# Side-chain changes in a minibinder against a bacterial four-helix bundle protein

The target, a bacterial four-helix bundle protein, has the sequence: MDFVAELYKELEKFPAQERFGLTAQLQRAAISIPSNIAEGAARKNTRELVQFLHIARGSLSELDTQLEICLRVRHLERTAYDRLAGKLDEIGRMLNGLIKSLANRR

The starting design, a three-helix minibinder of 85 residues, has the sequence: MSLEDLTPAEIVRRIAEDPEFAEFLGDLARDIQALADLYSERDGELGRRGVRRIVRRLLRRVRRFQRAVRREARRLRRRARRLAR

Modelled complex:
Amino acid sequence: MDFVAELYKELEKFPAQERFGLTAQLQRAAISIPSNIAEGAARKNTRELVQFLHIARGSLSELDTQLEICLRVRHLERTAYDRLAGKLDEIGRMLNGLIKSLANRR
Amino acid sequence: MSLEDLTPAEIVRRIAEDPEFAEFLGDLARDIQALADLYSERDGELGRRGVRRIVRRLLRRVRRFQRAVRREARRLRRRARRLAR
Repeated sequence: MDFVAELYKELEKFPAQERFGLTAQLQRAAISIPSNIAEGAARKNTRELVQFLHIARGSLSELDTQLEICLRVRHLERTAYDRLAGKLDEIGRMLNGLIKSLANRR
Repeated sequence: MSLEDLTPAEIVRRIAEDPEFAEFLGDLARDIQALADLYSERDGELGRRGVRRIVRRLLRRVRRFQRAVRREARRLRRRARRLAR
């Protein structure tokens, strides 16, 4: 497991302002998606679940934006970006489908 | 030989190129699909037990990911101290 291990290693070395930079935002956005889904699913009210799914979708959009910024500033190679963007698109389609399915419930 | 500090660019590259990050995202997509399937297959009822099972799995994946990272960070910190001595 290299992703967060590398991040924590570098956070211990960097000044505080660098620790709150792009890498911290990536980690936060990535974990926020499943956390909000879990929070919403723990609620008994379907309307609350949908609210948390929208929050998760916002975190997905944030993660997508941060990956694109990384590509534009050359922190990320194109092939790695394309792979991750494909996964984010898949997640987005699944979230949209779940939200629509719940909106059709009575 | 001094250990060269990783730049933010190198950190992002290592994160993005790590197969475990793509696996984490893929697992997330599969869990979301499983939730959507449960809500679509209601046959007149929502399977609360099935939903709870998937939520536990999501949280377990997040916690495992976080634990593995803390474990690796501790390992790397010990190695860095050895190299700096």

The site is a largely nonpolar, helical surface of the target that includes Pro34, Ile37, Leu84, Ile91, Met94 and Leu98. The binder's second helix runs along it, flanked by the first and third. All structures and effects on binding described here come from computation, not experiment. Each design changes one or two binder residues in the incumbent, the best design up to that point, and is compared with it.

## The second and third helices

The first design has threonine in place of Ala29 and alanine in place of Val55. Ala29, in the second helix, rests against target Glu90, and Val55, in the third, meets target Ala38. Were the binder to take on both changes, the predicted result would be a loss of binding, and the starting design remains the incumbent. No reliable bound arrangement emerges, so the new contacts are unknown. Threonine is branched and less suited to a helix, while alanine offers less surface than valine, and either could be responsible.

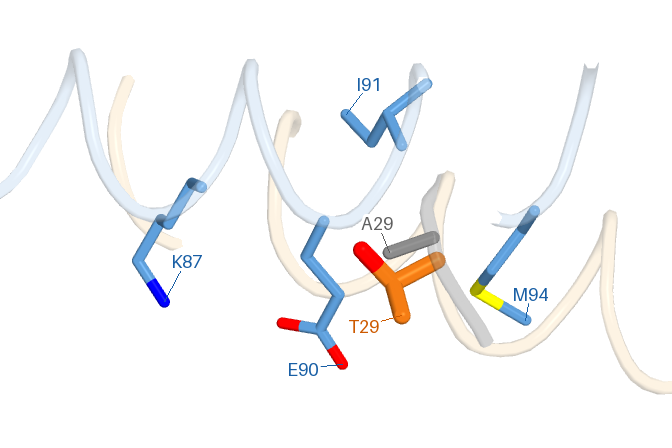
Threonine in place of Ala29 near target Lys87, Glu90, Ile91 and Met94, with the old side chain gray, the new one orange and target residues blue. These views use one predicted model apiece and draw its polar contacts as dashes; the text goes by what most predictions agree on, which may be fewer bonds.

The next design puts methionine in place of Leu58, a third-helix residue that contacts target Ile37. On this prediction, the change would make binding much stronger, and the design becomes the incumbent. Met58 reaches target Pro34 as well as Ile37, and the binder shifts its position on the target. The flexible, unbranched side chain may let the helices settle more closely, so the benefit could extend beyond the local contact.

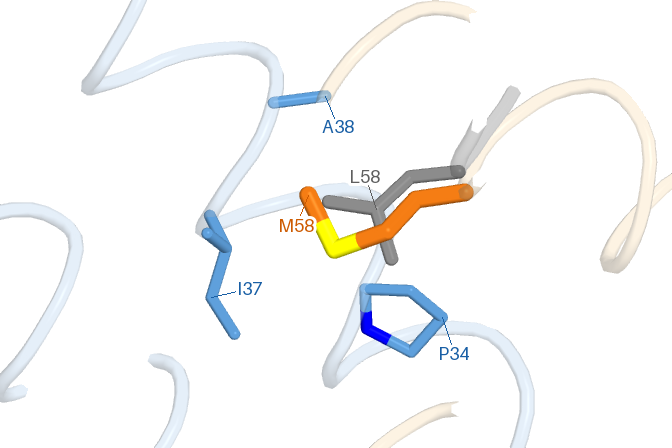
Methionine in place of Leu58, with target Pro34, Ile37 and Ala38.

## The amino-terminal end and the middle of the site

Leucine in place of Thr7 alters a first-helix position that has no consistent contact with the target. By the model's reckoning, this variant is about as good a binder as the incumbent, which stays. Leu7 also finds no lasting partner, which probably explains the indifference. Elsewhere, binder Ala16 gains a contact with target Leu76, to no evident benefit.

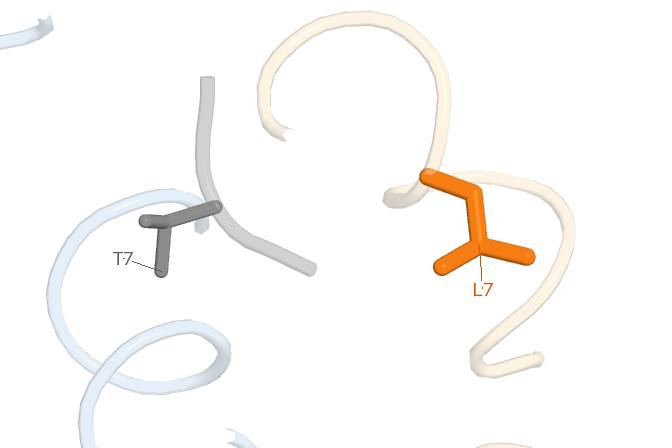
Leucine in place of Thr7, with the old binder overlaid on the new pose and no target residue near enough to draw.

Another design has leucine in place of both Ala29 and Gln33 in the second helix. Ala29 now touches target Glu90 and Ile91, and Gln33 lies against target Met94. The variant's predicted grip is far looser than before, and it is set aside. Leu29 adds Met94 to its contacts and Leu33 retains it, but binder Ile32 and Ala36 lose target Leu98, and binder Val12 loses target His75. Extra bulk at position 29 may prop the helix away from the surface, although the two changes cannot be separated.

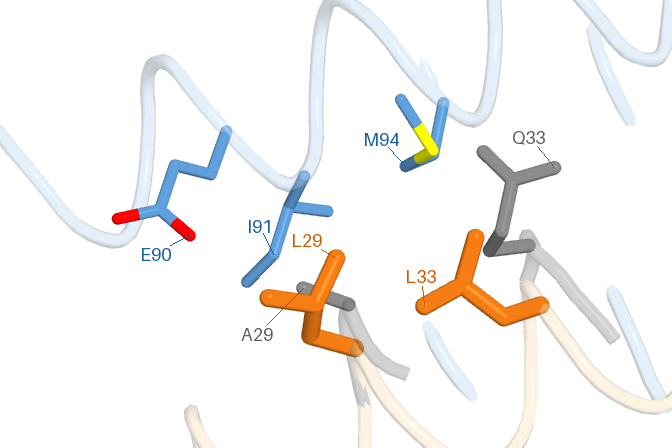
Leucines in place of Ala29 and Gln33, with target Glu90, Ile91 and Met94.

Phenylalanine in place of Leu3 comes near the start of the first helix, where the leucine makes no sustained contact with the target. The change is predicted to be roughly binding-neutral and is not kept. The ring likewise stays clear of the target, so its larger nonpolar surface presumably has nothing to act on.

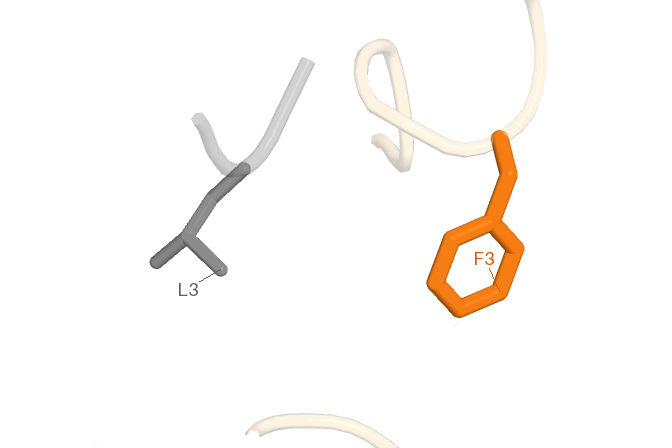
Phenylalanine in place of Leu3, with the old binder overlaid on the new pose and no target residue in range.

A paired change puts isoleucine in place of Leu35, which meets target Leu98 from the second helix, and in place of Val69, which meets target Gln27 from the third. Were the binder to adopt both, the expected result would be little change in binding, so the incumbent stands. Each isoleucine keeps its predecessor's partner. Both sites appear to tolerate a similar aliphatic side chain, though opposing effects could also cancel.

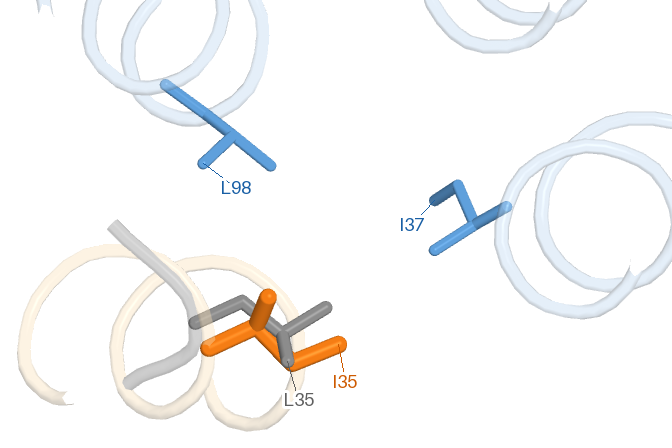
Isoleucine in place of Leu35, with target Ile37 and Leu98.

Phenylalanine in place of Tyr39 removes a hydroxyl group near the end of the second helix. The tyrosine sits against target Leu49, Leu98 and Leu102, and its backbone forms a hydrogen bond with target Arg105. On this prediction, the change would make binding weaker, and tyrosine is retained. Phe39 preserves all these interactions and also leans on Arg105, so the contacts do not explain the loss. The hydroxyl may suit a position where a nonpolar patch meets solvent.

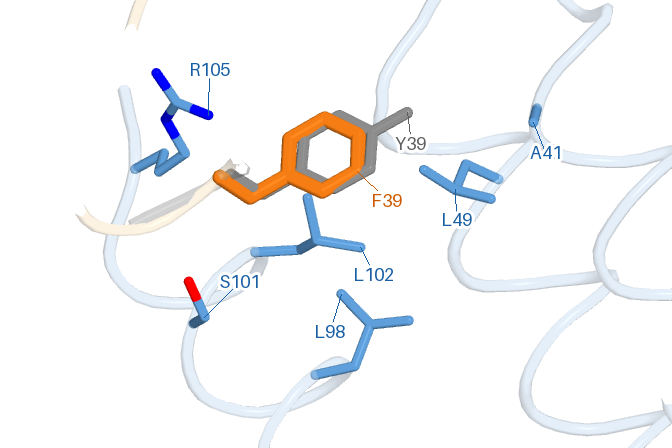
Phenylalanine in place of Tyr39, with target residues including Leu49, Leu98, Leu102 and Arg105.

The following design has tyrosine in place of Leu28, which sits midway along the second helix among target Ile33, Pro34 and Ile91. By the model's reckoning, the variant is a much weaker binder than the incumbent, and it is discarded. The complex cannot be modelled with confidence. A rigid ring with a polar tip is probably too large for this nonpolar recess.

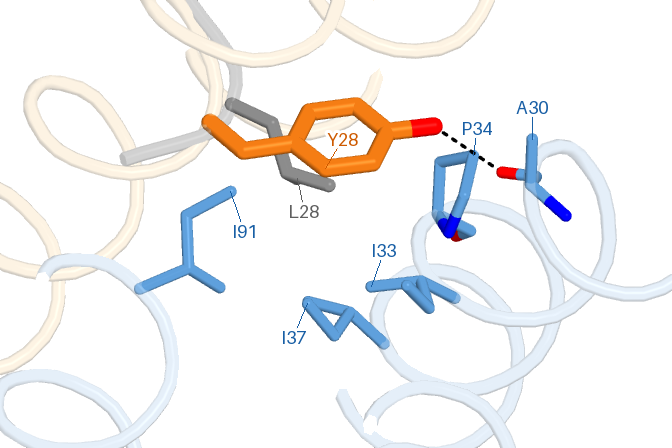
Tyrosine in place of Leu28, with target Ala30, Ile33, Pro34, Ile37 and Ile91.

## The flanking helices and the rim

Leucine in place of Thr7 returns, now together with leucine in place of Ala16. Thr7 has no regular partner, while Ala16, late in the first helix, only grazes target Leu76 and Leu84. The variant's modelled grip is tighter than before, and both changes enter the incumbent. Leu7 still makes no stable contact, but Leu16 nestles among target Leu26, Leu67, Cys70, Leu76 and Leu84. Because the change at position 7 is neutral alone, the gain most likely comes from Leu16 filling a hydrophobic pocket that alanine leaves largely empty.

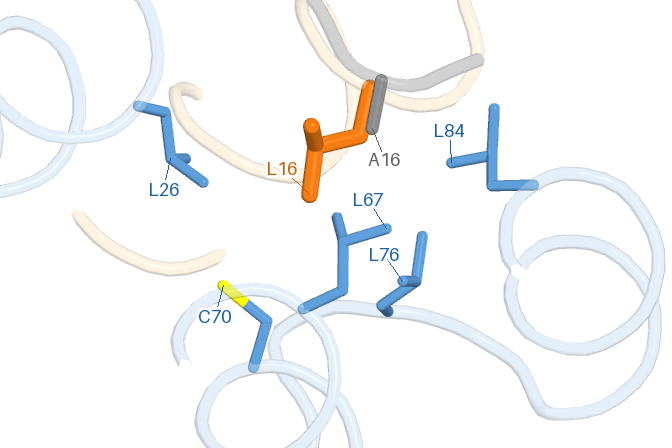
Leucine in place of Ala16, with target Leu26, Leu67, Cys70, Leu76 and Leu84.

In the third helix, one design has glutamate in place of Leu59 and glycine in place of Gln66, residues that contact target Ala38 and Ile31, respectively. The pair is a predicted loss for binding and is not adopted. Glu59 only brushes Ala38, and Gly66 has no dependable contact. A charge is a poor match for a methyl group, and glycine both removes a side chain and tends to destabilize helices, so either change may contribute.

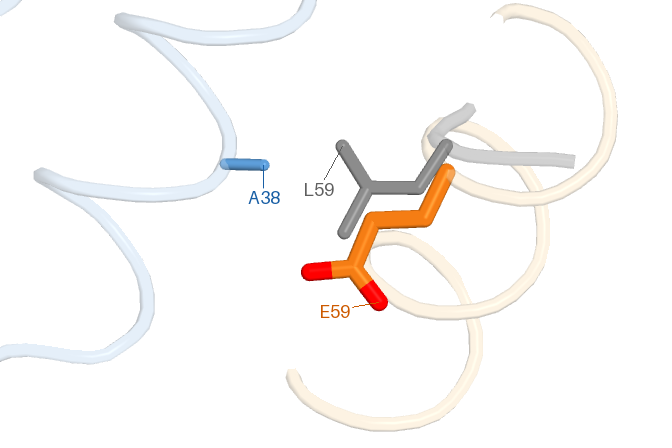
Glutamate in place of Leu59, with target Ala38.

Glutamate in place of Gln33 introduces a charge where the second helix meets target Met94. Were the binder to take on this change, computed binding would be about the same, and glutamine stays. Glu33 still rests on Met94, while binder Phe21 picks up target Ala30 and binder Leu35 picks up target Leu98. The contact at position 33 probably uses the hydrocarbon stem common to both residues, leaving the tip in solvent.

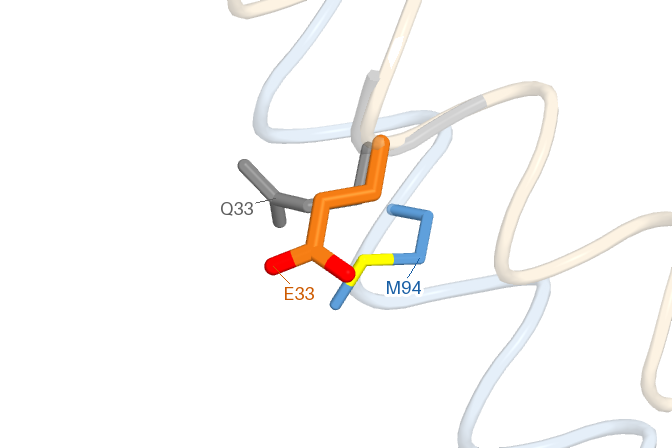
Glutamate in place of Gln33, with target Met94.

## The first helix and its surroundings

Leucine in place of Ile11 moves a side-chain branch at a first-helix position that touches target Phe20. On this prediction, the change would make binding stronger, and it is carried forward. Leu11 contacts target Thr23 instead, and binder Glu17 loses a hydrogen bond to the backbone of target Glu77. These exchanges do not obviously account for the gain. Leucine's shape may fit better, or its greater preference for helices may help.

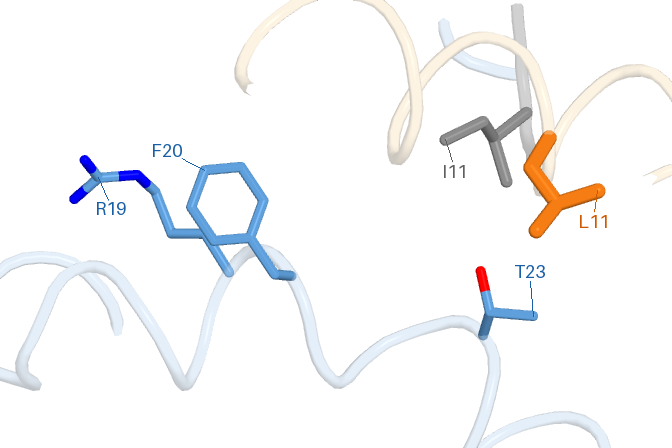
Leucine in place of Ile11, with target Arg19, Phe20 and Thr23.

The adjacent change is leucine in place of Val12, which lies against target Leu22 and Thr23. By the model's reckoning, this variant binds about as well as the incumbent, so valine remains. Leu12 keeps both partners and extends to target Leu26 and Cys70. Binder Leu16 already covers those residues, which may be why the added contacts bring no clear return.

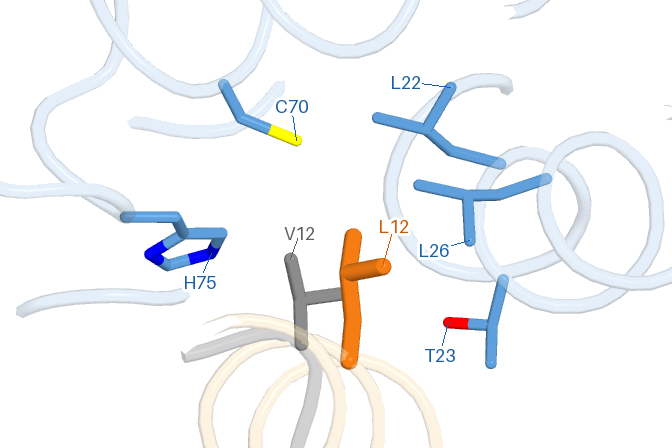
Leucine in place of Val12, with target Leu22, Thr23, Leu26, Cys70 and His75.

Histidine in place of Leu16 alters the side chain lodged among target Leu26, Leu67, Cys70, Leu76 and Leu84. The variant's predicted grip is far looser than before, and leucine is kept. His16 loses Cys70 but still touches the leucines. Burying a polar ring without hydrogen-bond partners is probably costly. Taken with the alanine comparison, this suggests that the pocket needs both bulk and nonpolar character.

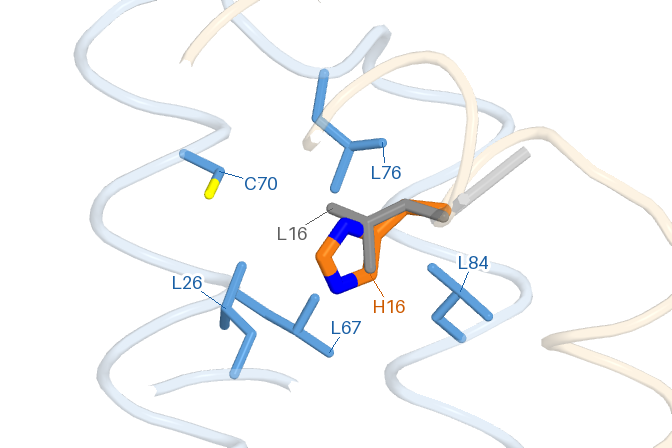
Histidine in place of Leu16, with target Leu26, Leu67, Cys70, Leu76 and Leu84.

A further design combines glutamate in place of Ile15 with tryptophan in place of Ala29. Ile15, in the first helix, skims target Thr23, and Ala29 contacts target Glu90 and Ile91. The combination is a large predicted loss for binding and is dropped. Glu15 contacts and hydrogen-bonds to target Gln27, Trp29 additionally reaches target Met94, and binder Val12 loses target Leu22. Crowding at position 29 would fit the earlier threonine and leucine designs, but each of these includes a second change, and here the charge at position 15 could also be the cause.

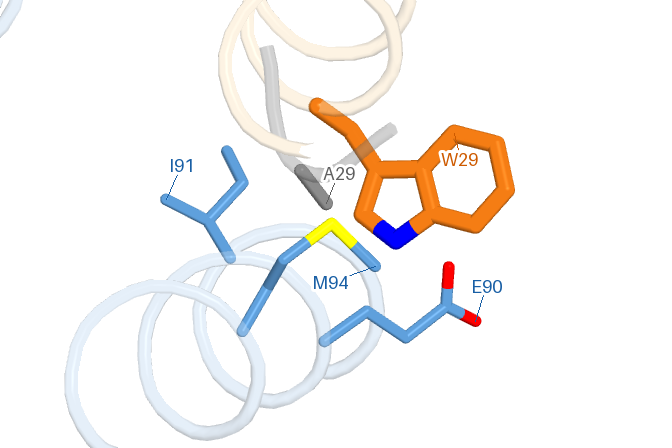
Tryptophan in place of Ala29, with target Glu90, Ile91 and Met94.

Alanine in place of Glu4 removes a charge early in the first helix, where the glutamate has no persistent target contact. Were the binder to take on this change, modelled binding would be essentially unaltered, and the incumbent is retained. Ala4 has no lasting partner either, consistent with a position outside the interface.

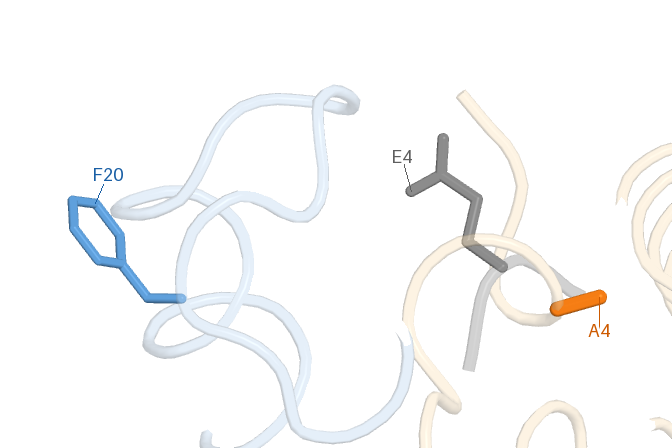
Alanine in place of Glu4, with target Phe20.

## The interface as a whole

The best design overall has leucine in place of Thr7, Ile11 and Ala16, and methionine in place of Leu58. Its interface is modelled with confidence, and it is predicted to bind far more strongly than the starting design.

Its sequence is: MSLEDLLPAELVRRILEDPEFAEFLGDLARDIQALADLYSERDGELGRRGVRRIVRRMLRRVRRFQRAVRREARRLRRRARRLAR

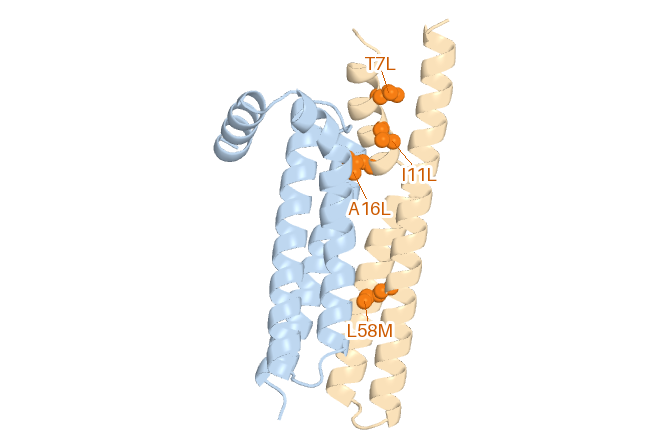
The final complex, with the target pale blue, the binder pale orange and the side chains that differ from the start as orange spheres.

The predictions favor nonpolar side chains matched to the space available. In the binder's second helix, Leu25, Leu28 and Ile32 cover the target strip that includes Ile33, Pro34, Ile91 and Met94, while tyrosine is preferred to phenylalanine at position 39, beside target Leu49, Leu98 and Leu102. On one flank, leucine at position 16 fills the pocket around target Leu67 and Leu84, and leucine at position 11 meets target Thr23. On the other, flexible methionine at position 58 lies against target Ile37.

The predictions disfavor a polar ring at position 16 or 28. Paired changes argue, less firmly, for keeping position 29 small and retaining Ile15, Val55, Leu59 and Gln66. Binder positions 3, 4 and 7 tolerate the changes tried, as do positions 12 (leucine) and 33 (glutamate), but none of these improves predicted binding by itself. Throughout, added contacts alone are a poor guide, and fit and chemistry appear to matter more.